The target is a DUF6966 domain-containing protein from Gammaproteobacteria.

Target sequence: MYENIRVQLTEMISLLEDEKSDWWVKHFKRALSAFDSNEFLNCANIIMAGSGGIGSLNDLVLGQSTNAKGEFCWKANADELNQKYKHLLGELYAFSKSVQKGS

Starting nanobody, numbered sequentially along the chain: EVQLVESGGRLVRTGGSLRLSCAASGFTFSNYSMGWFRQAPGKEREVVAAINAGTGITWHADFVKGRFTISRDNAKNTVYLQMNSLKPEDTAVYYCAAQDDTDEENGPAYWGQGTQVTVSS

In silico complex, binder last:
């Protein structure tokens, strides 16, 4: 269970780096650092601090682009990016909630 | 012939609500990502909200988050913008636009003629 959590943290960081979500990259790097120090409750608390409403991890949308005219557009792989993001986020939330409850 | 026809723009009071519609024809609607853009006098056109063609993922600009909601009905070839808690700053001509999902470089390929929204104090 915990061995796959490190993989998922690393995959989340890589996904967010590729999508230039620098604020959230730093967020998950702090969580990974806590994980690598065996501070699993701290890791869980960091992850869950990003949850919420407007502007939170639950509100984040990937796959956005800007064309040469400065106009908004979607990347061709936007569905794939957001499916991967939601999957990783869901797994990390499940881990975090389990740790917070002492399960 | 491709057509995008916006409707629903009118005068409303601050704090009011309004629903815009954009009826599309002349292309395979479900293959196109749709967006709402707005332009106030003397300002550049700006994106308000977008919904992709695939799974219908939505994006909203920060200045409308929590107030405006984009949606689409592929069976009716229509995209909507629900506008709540309207402010005078929302006064603009609102445009519907369509982006071919296979054309990331050029952005929206088709634009409507716009519908005027005026928010009074």
């Amino acid at each position: 269970m915990y061995e796959n959590i490190r993989v998922q943290l690393t995959e989340m960081i890589s996904l967010l780096e590729d999508e230039k979500s620098d604020w959230w990259v730093k967020h998950f790097k702090r969580a990974l650092s806590a994980f690598d120090s065996n501070e699993f409750l701290n890791c869980a608390n960091i992850i869950m601090a990003g949850s919420g409403g407007i502007g939170s991890l639950n509100d984040l949308v990937l796959g956005q682009s800007t064309n040469a005219k400065g106009e908004f557009c979607w990347k061709a792989n936007a569905d794939e990016l957001n499916q991967k993001y939601k999957h990783l986020l869901g797994e990390l939330y499940a881990f975090s909630k389990s740790v917070q409850k002492g399960s | 012939e491709v057509q995008l026809v916006e409707s629903g723009g009118r005068l409303v009071r601050t704090g009011g609500s309004l629903r815009l519609s954009c009826a599309a024809s002349g292309f395979t609607f479900s293959n196109y990502s749709m967006g709402w853009f707005r332009q106030a006098p003397g300002k550049e056109r700006e994106v308000v909200a977008a919904i992709n063609a695939g799974t219908g993922i939505t994006w909203h600009a920060d200045f409308v988050k929590g107030r405006f909601t984009i949606s689409r009905d592929n069976a009716k070839n229509t995209v909507y913008l629900q506008m709540n808690s309207l402010k005078p700053e929302d006064t603009a001509v609102y445009y519907c636009a369509a982006q071919d999902d296979t054309d990331e470089e050029n952005g929206p390929a088709y634009w409507g003629q716009g519908t005027q929204v005026t928010v009074s104090s």

All structures, and all verdicts on whether a swap strengthens, weakens or maintains binding, are computed rather than measured.

The first round makes two swaps in the binder's CDR3, Q99M and E105T, and the variant scores below the starting design, which remains the baseline. Gln99 originally rests against target Cys73 and hydrogen-bonds to the backbone of target Trp74, while Glu105 only grazes the target. The variant cannot be placed reliably, but methionine's inability to replace that hydrogen bond is a plausible cause.

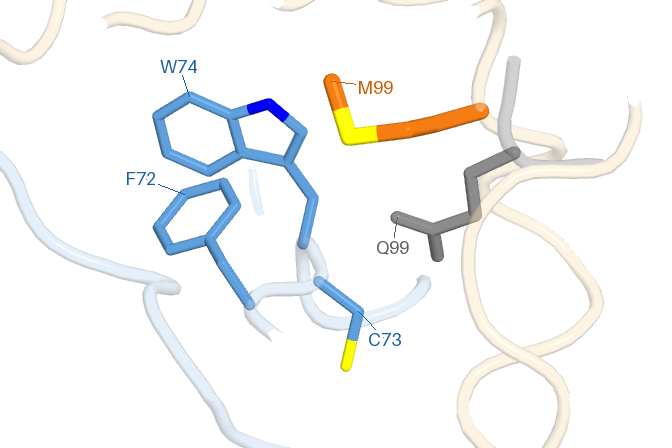
Q99M near target Phe72, Cys73 and Trp74, with the old side chain gray, the new one orange and target residues blue. Each close-up shows one of several predicted models, with close polar atoms joined by dashes; the text counts only contacts that most of the models share.

With D101R and T102R, also in CDR3, the modelled interface improves, and both are carried forward. Position 101 still only brushes target Ala76, and 102 still lacks a steady partner, so direct contacts do not explain the gain. Elsewhere, binder Ser33 meets target Trp74, and target Glu71 exchanges its contact with binder Pro108 for a salt bridge to binder Arg45.

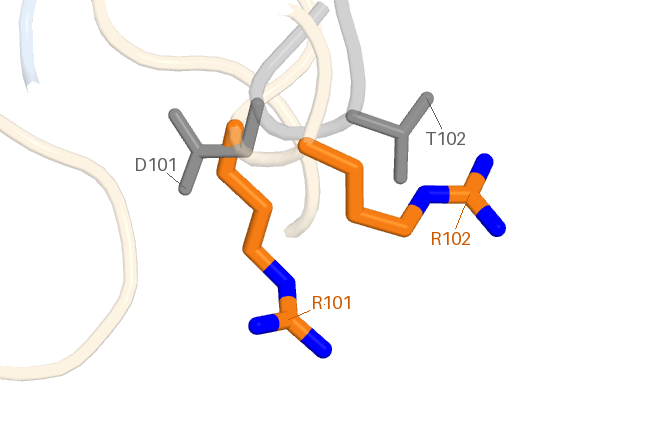
D101R and T102R, with no target residue close enough to be drawn.

W59M, in CDR2, is superior by the score and joins the baseline. Methionine gives up tryptophan's hydrogen bond to target Gln64 but still lies against Gln64, Phe72 and Trp74. Binder Phe37 now also reaches target Phe72, perhaps because the flexible side chain lets the surfaces settle differently.

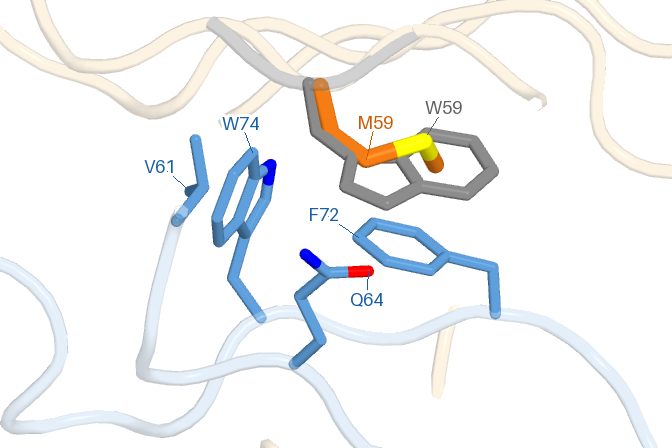
W59M beside target Val61, Gln64, Phe72 and Trp74.

The CDR2 pair N52R and I57R scores far below the baseline and is dropped. Asn52 hydrogen-bonds to target Asp79, Ile57 touches target Asp79 and Asn82, and both lean on target Trp74. No dependable structure emerges for the variant; two long, charged side chains may fit poorly here despite the nearby acid.

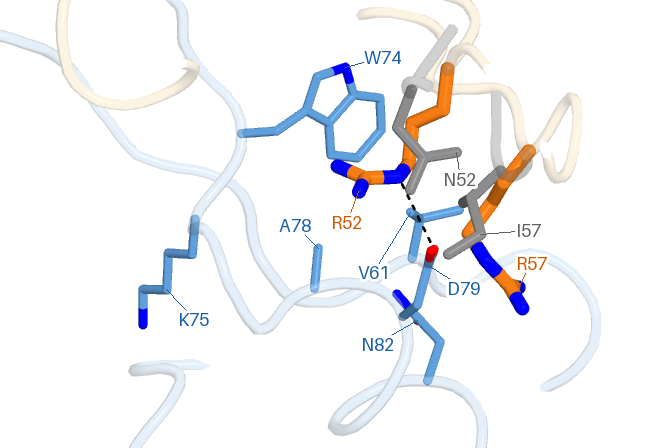
N52R and I57R among target Val61, Trp74, Lys75, Ala78, Asp79 and Asn82.

Combining S33H in CDR1 with N52L in CDR2 is expected to enhance affinity, and both swaps are kept. His33 maintains the contact with target Trp74, as does Leu52, which trades a hydrogen bond to target Asp79 for packing against Ala78 and Asp79. The backbone of binder Gly54 now bonds to that aspartate. Binder Thr55 and Ile57 reach target Gln83 and Lys86, respectively, while Ile57 leaves target Trp74 and binder Met59 leaves target Gln64. Neither swap can be credited separately.

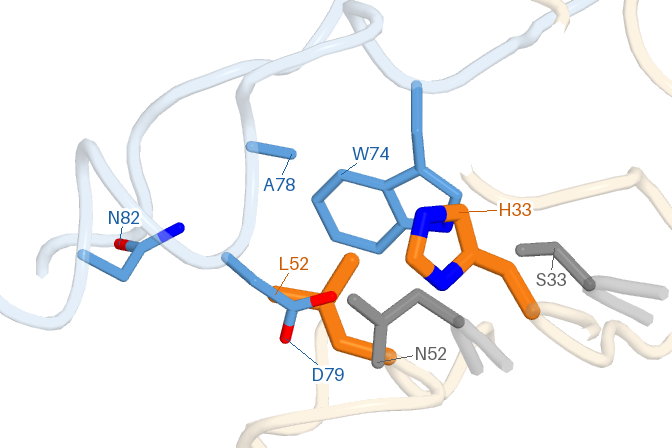
S33H and N52L with target Trp74, Ala78, Asp79 and Asn82.

M59W returns tryptophan to CDR2 and scores above the baseline, replacing it. Methionine by now touches only target Phe72 and Trp74, whereas the broad indole ring also covers Val61 and Gln64. Binder Arg45, Ala50 and Leu52 lose contacts with target Glu71, Phe72 and Asp79, respectively. Since methionine ranks higher in the earlier setting, the preference at 59 appears to depend on the residues at binder positions 33 and 52.

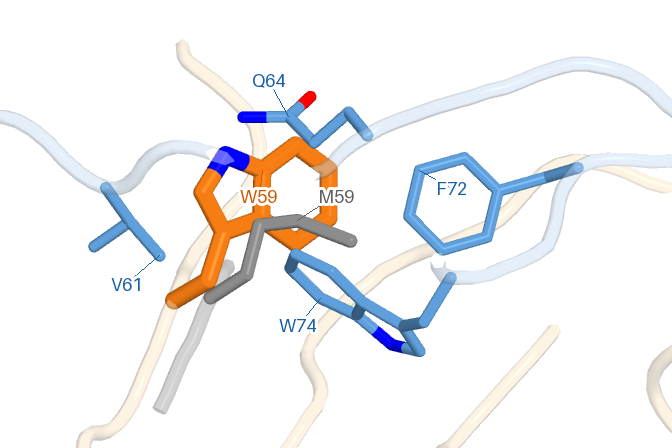
M59W beside target Val61, Gln64, Phe72 and Trp74.

The CDR2 swap G54R leaves predicted binding essentially unchanged and is not adopted. The hydrogen bond to target Asp79 comes from the backbone and survives, which may explain the tolerance. Arg54 and binder Leu52 add packing against that aspartate, while binder Lys65 parts from target Ile54.

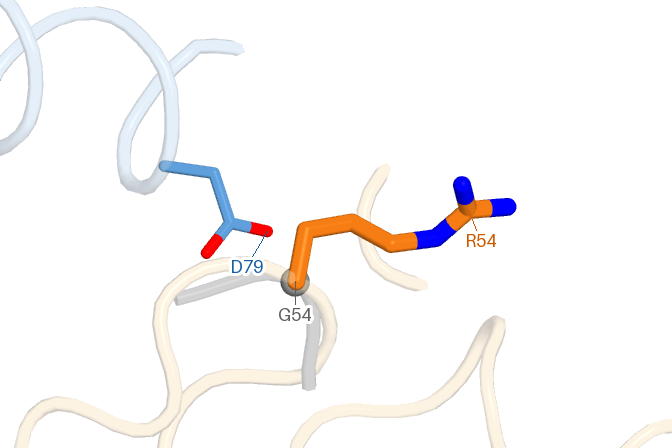
G54R next to target Asp79.

After A50Q, in CDR2, the modelled interface deteriorates sharply, so alanine stays. Ala50 touches target Trp74; glutamine adds a hydrogen bond to it and reaches target Phe72. However, binder Phe37 and Trp59 both lose their hold on Phe72, suggesting that the longer side chain gains its contacts by displacing more valuable aromatic packing.

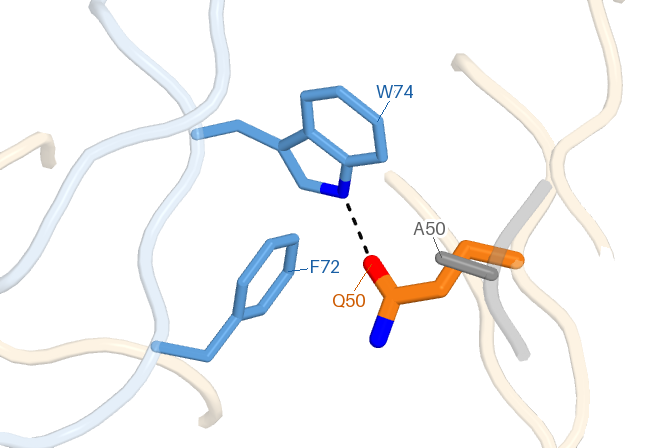
A50Q against target Phe72 and Trp74.

I57Y, in the same loop, is inferior by the score and is set aside. Ile57 touches target Val61, Asn82 and Lys86, but tyrosine retains only the latter two. A compact, branched hydrocarbon probably fits against the valine better than a long phenol ring does.

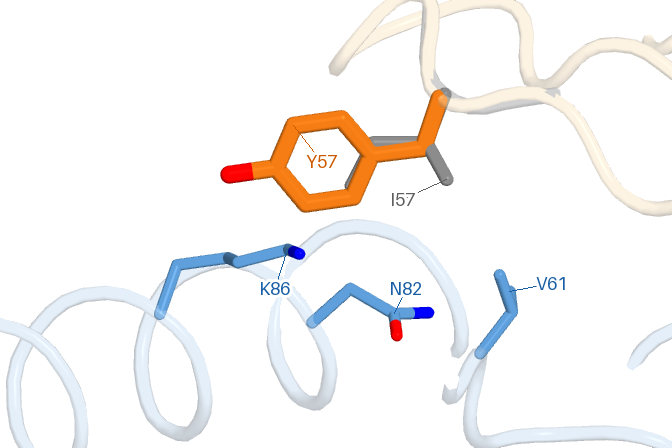
I57Y with target Val61, Asn82 and Lys86.

R102E reverses a charge in CDR3 and makes the nanobody less likely to bind, by the model. In the current baseline, Arg102 forms a salt bridge with target Glu80 and a hydrogen bond to the backbone of target Ala76. Glutamate merely skims Ala76 and is presumably repelled by Glu80. Arginine is retained.

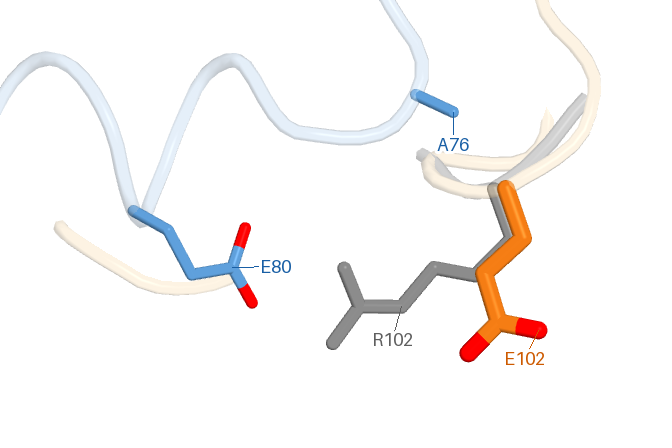
R102E near target Ala76 and Glu80.

The next round pairs R102E with E104D, also in CDR3, and scores far below the baseline, which stands. Besides the same losses at 102, the shorter Asp104 keeps its hold on target Ala76 but forfeits a hydrogen bond to target Ser65 and packing against Lys75. Binder Arg101 loses the salt bridge it has by now formed with target Asp79, although binder Asn106 gains a backbone bond to target Asn67. The steeper fall than with R102E alone suggests that glutamate's reach matters at 104.

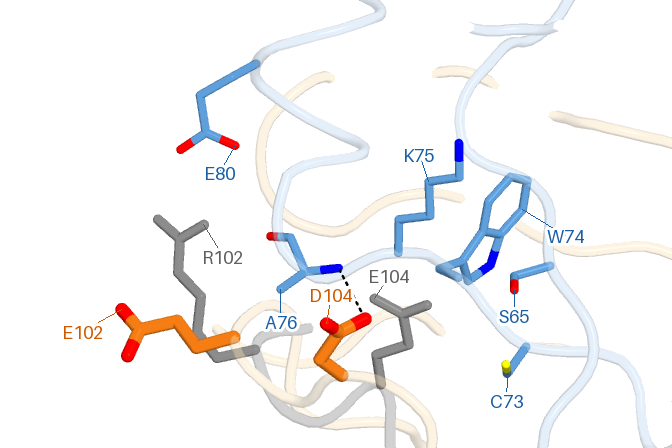
R102E and E104D among target Ser65, Cys73, Trp74, Lys75, Ala76 and Glu80.

Q99V, alone in CDR3, is expected to reduce affinity greatly and is discarded. Gln99 lies along target Cys73 and Trp74 and hydrogen-bonds to the latter's backbone. The variant yields no trustworthy arrangement, but a short, nonpolar valine cannot supply that bond and probably lacks the reach for the packing.

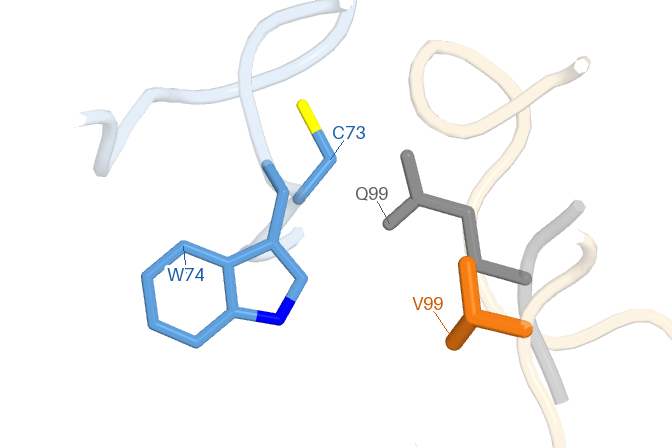
Q99V beside target Cys73 and Trp74.

Together, T55I in CDR2 and R101F in CDR3 are markedly inferior by the score, and neither is kept. Thr55 bonds to target Asp79 through both backbone and side chain, whereas isoleucine retains only the contact with target Gln83. Phenylalanine at 101 cannot form arginine's salt bridge to Asp79 and hardly meets the target. Removing several polar partners from one carboxylate is a likely cause, and a restored bridge between binder Arg45 and target Glu71 does not compensate.

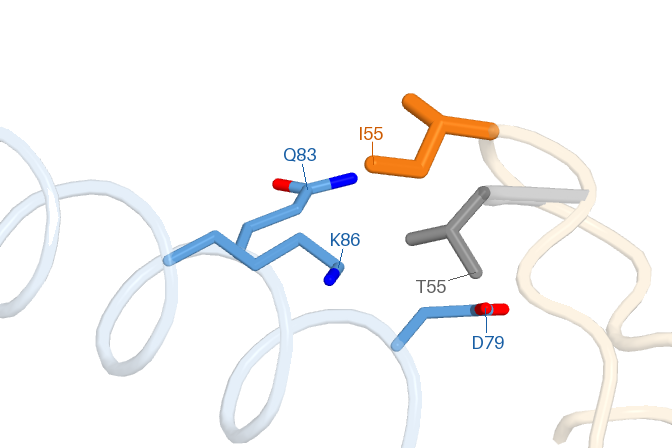
T55I with target Asp79, Gln83 and Lys86.

With T55G in CDR2 and P108F in CDR3, the nanobody is more likely to bind, by the model, and becomes the baseline. Gly55 keeps none of threonine's contacts. Where Pro108 scarcely reaches target Phe72 and Cys73, Phe108 presses against both and against Trp74. Binder Glu104 adds packing against target Ser65, and the backbones of binder Glu105 and Asn106 bond to target Ala68 and Asn67, respectively, while binder Phe37, Leu52 and Gln99 shed some packing. The new ring plausibly outweighs these losses, though neither swap is tested alone.

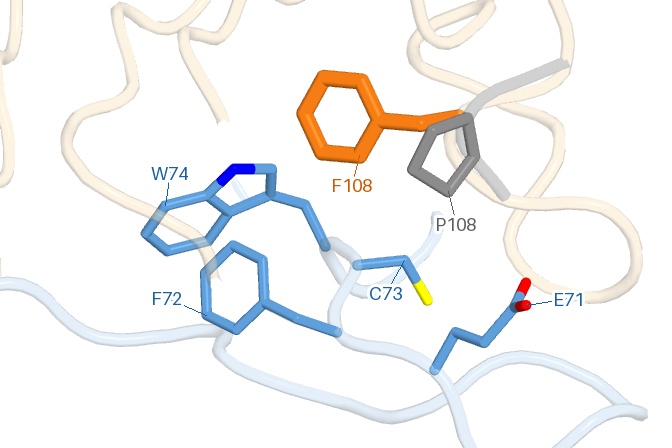
P108F near target Glu71, Phe72, Cys73 and Trp74.

When Q99E and F108P are made in CDR3, the modelled interface deteriorates severely, leaving the baseline in place. The variant has no reliable placement on the target. Proline presumably gives up the ring's packing across target Phe72 to Trp74, and glutamate, though shaped like glutamine, adds charge and lacks its amide donor near the Trp74 backbone. Their effects cannot be separated.

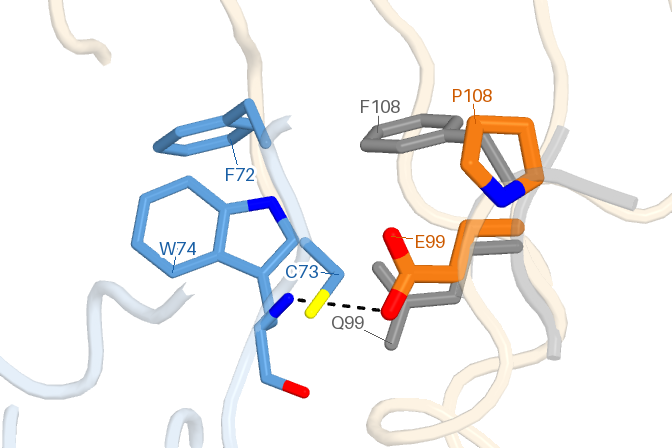
Q99E and F108P beside target Phe72, Cys73 and Trp74.

L52T, in CDR2, scores below the baseline, so leucine remains. Both side chains touch target Trp74, but the smaller, more polar threonine may cover it less well. Binder Arg45, Ala50 and Trp59 gain contacts, while CDR3 loses the salt bridge from Arg101 to target Glu80 and the hydrogen bonds from Arg102 and Glu105 to the target backbone.

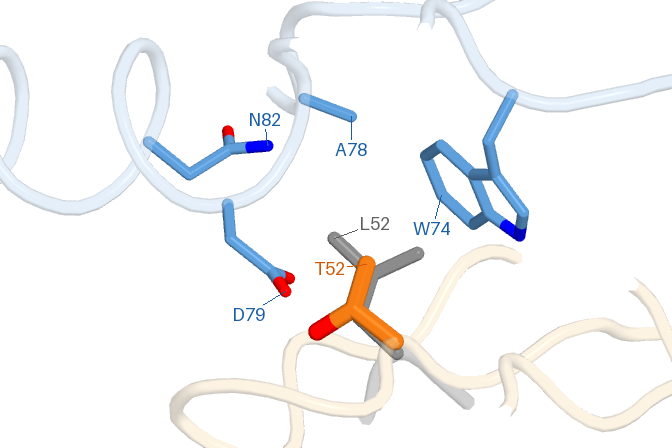
L52T with target Trp74, Ala78, Asp79 and Asn82.

The best design overall carries S33H, N52L, T55G, D101R, T102R and P108F. It scores far above the start, and its interface is predicted with confidence.

Final sequence: EVQLVESGGRLVRTGGSLRLSCAASGFTFSNYHMGWFRQAPGKEREVVAAILAGGGITWHADFVKGRFTISRDNAKNTVYLQMNSLKPEDTAVYYCAAQDRRDEENGFAYWGQGTQVTVSS

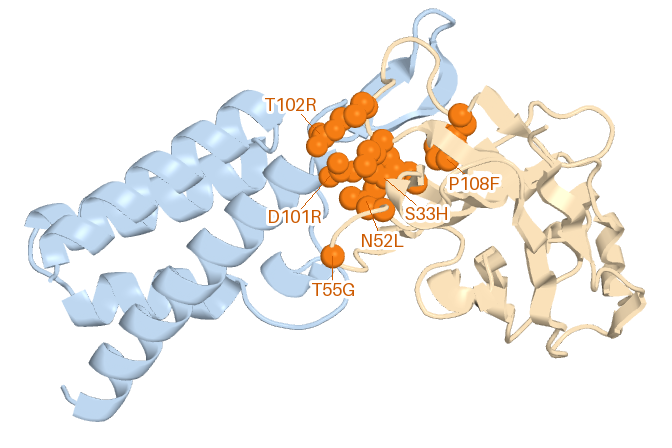
The whole final complex, with the target pale blue, the binder pale orange and side chains that differ from the start as orange spheres.

The predictions favor a binder that surrounds target Phe72 and Trp74 with closely fitting, largely nonpolar side chains. Binder Trp59 and Phe108 span both rings, supported by His33, Val47, a small Ala50 and Leu52, while the aliphatic Ile57 meets target Val61. The choice between tryptophan and methionine at 59 depends on context.

In CDR3, the predictions favor glutamine at 99 for bonding to the backbone of target Trp74, arginines at 101 and 102 facing target Asp79 and Glu80, and glutamate at 104 to reach target Ser65 and Ala76. Binder position 54 works through its backbone and tolerates arginine. The changes to avoid, by the model, are replacing Gln99, enlarging Ala50 to glutamine, and placing threonine at 52, tyrosine at 57 or an acid at 102, along with the pairs N52R with I57R and T55I with R101F.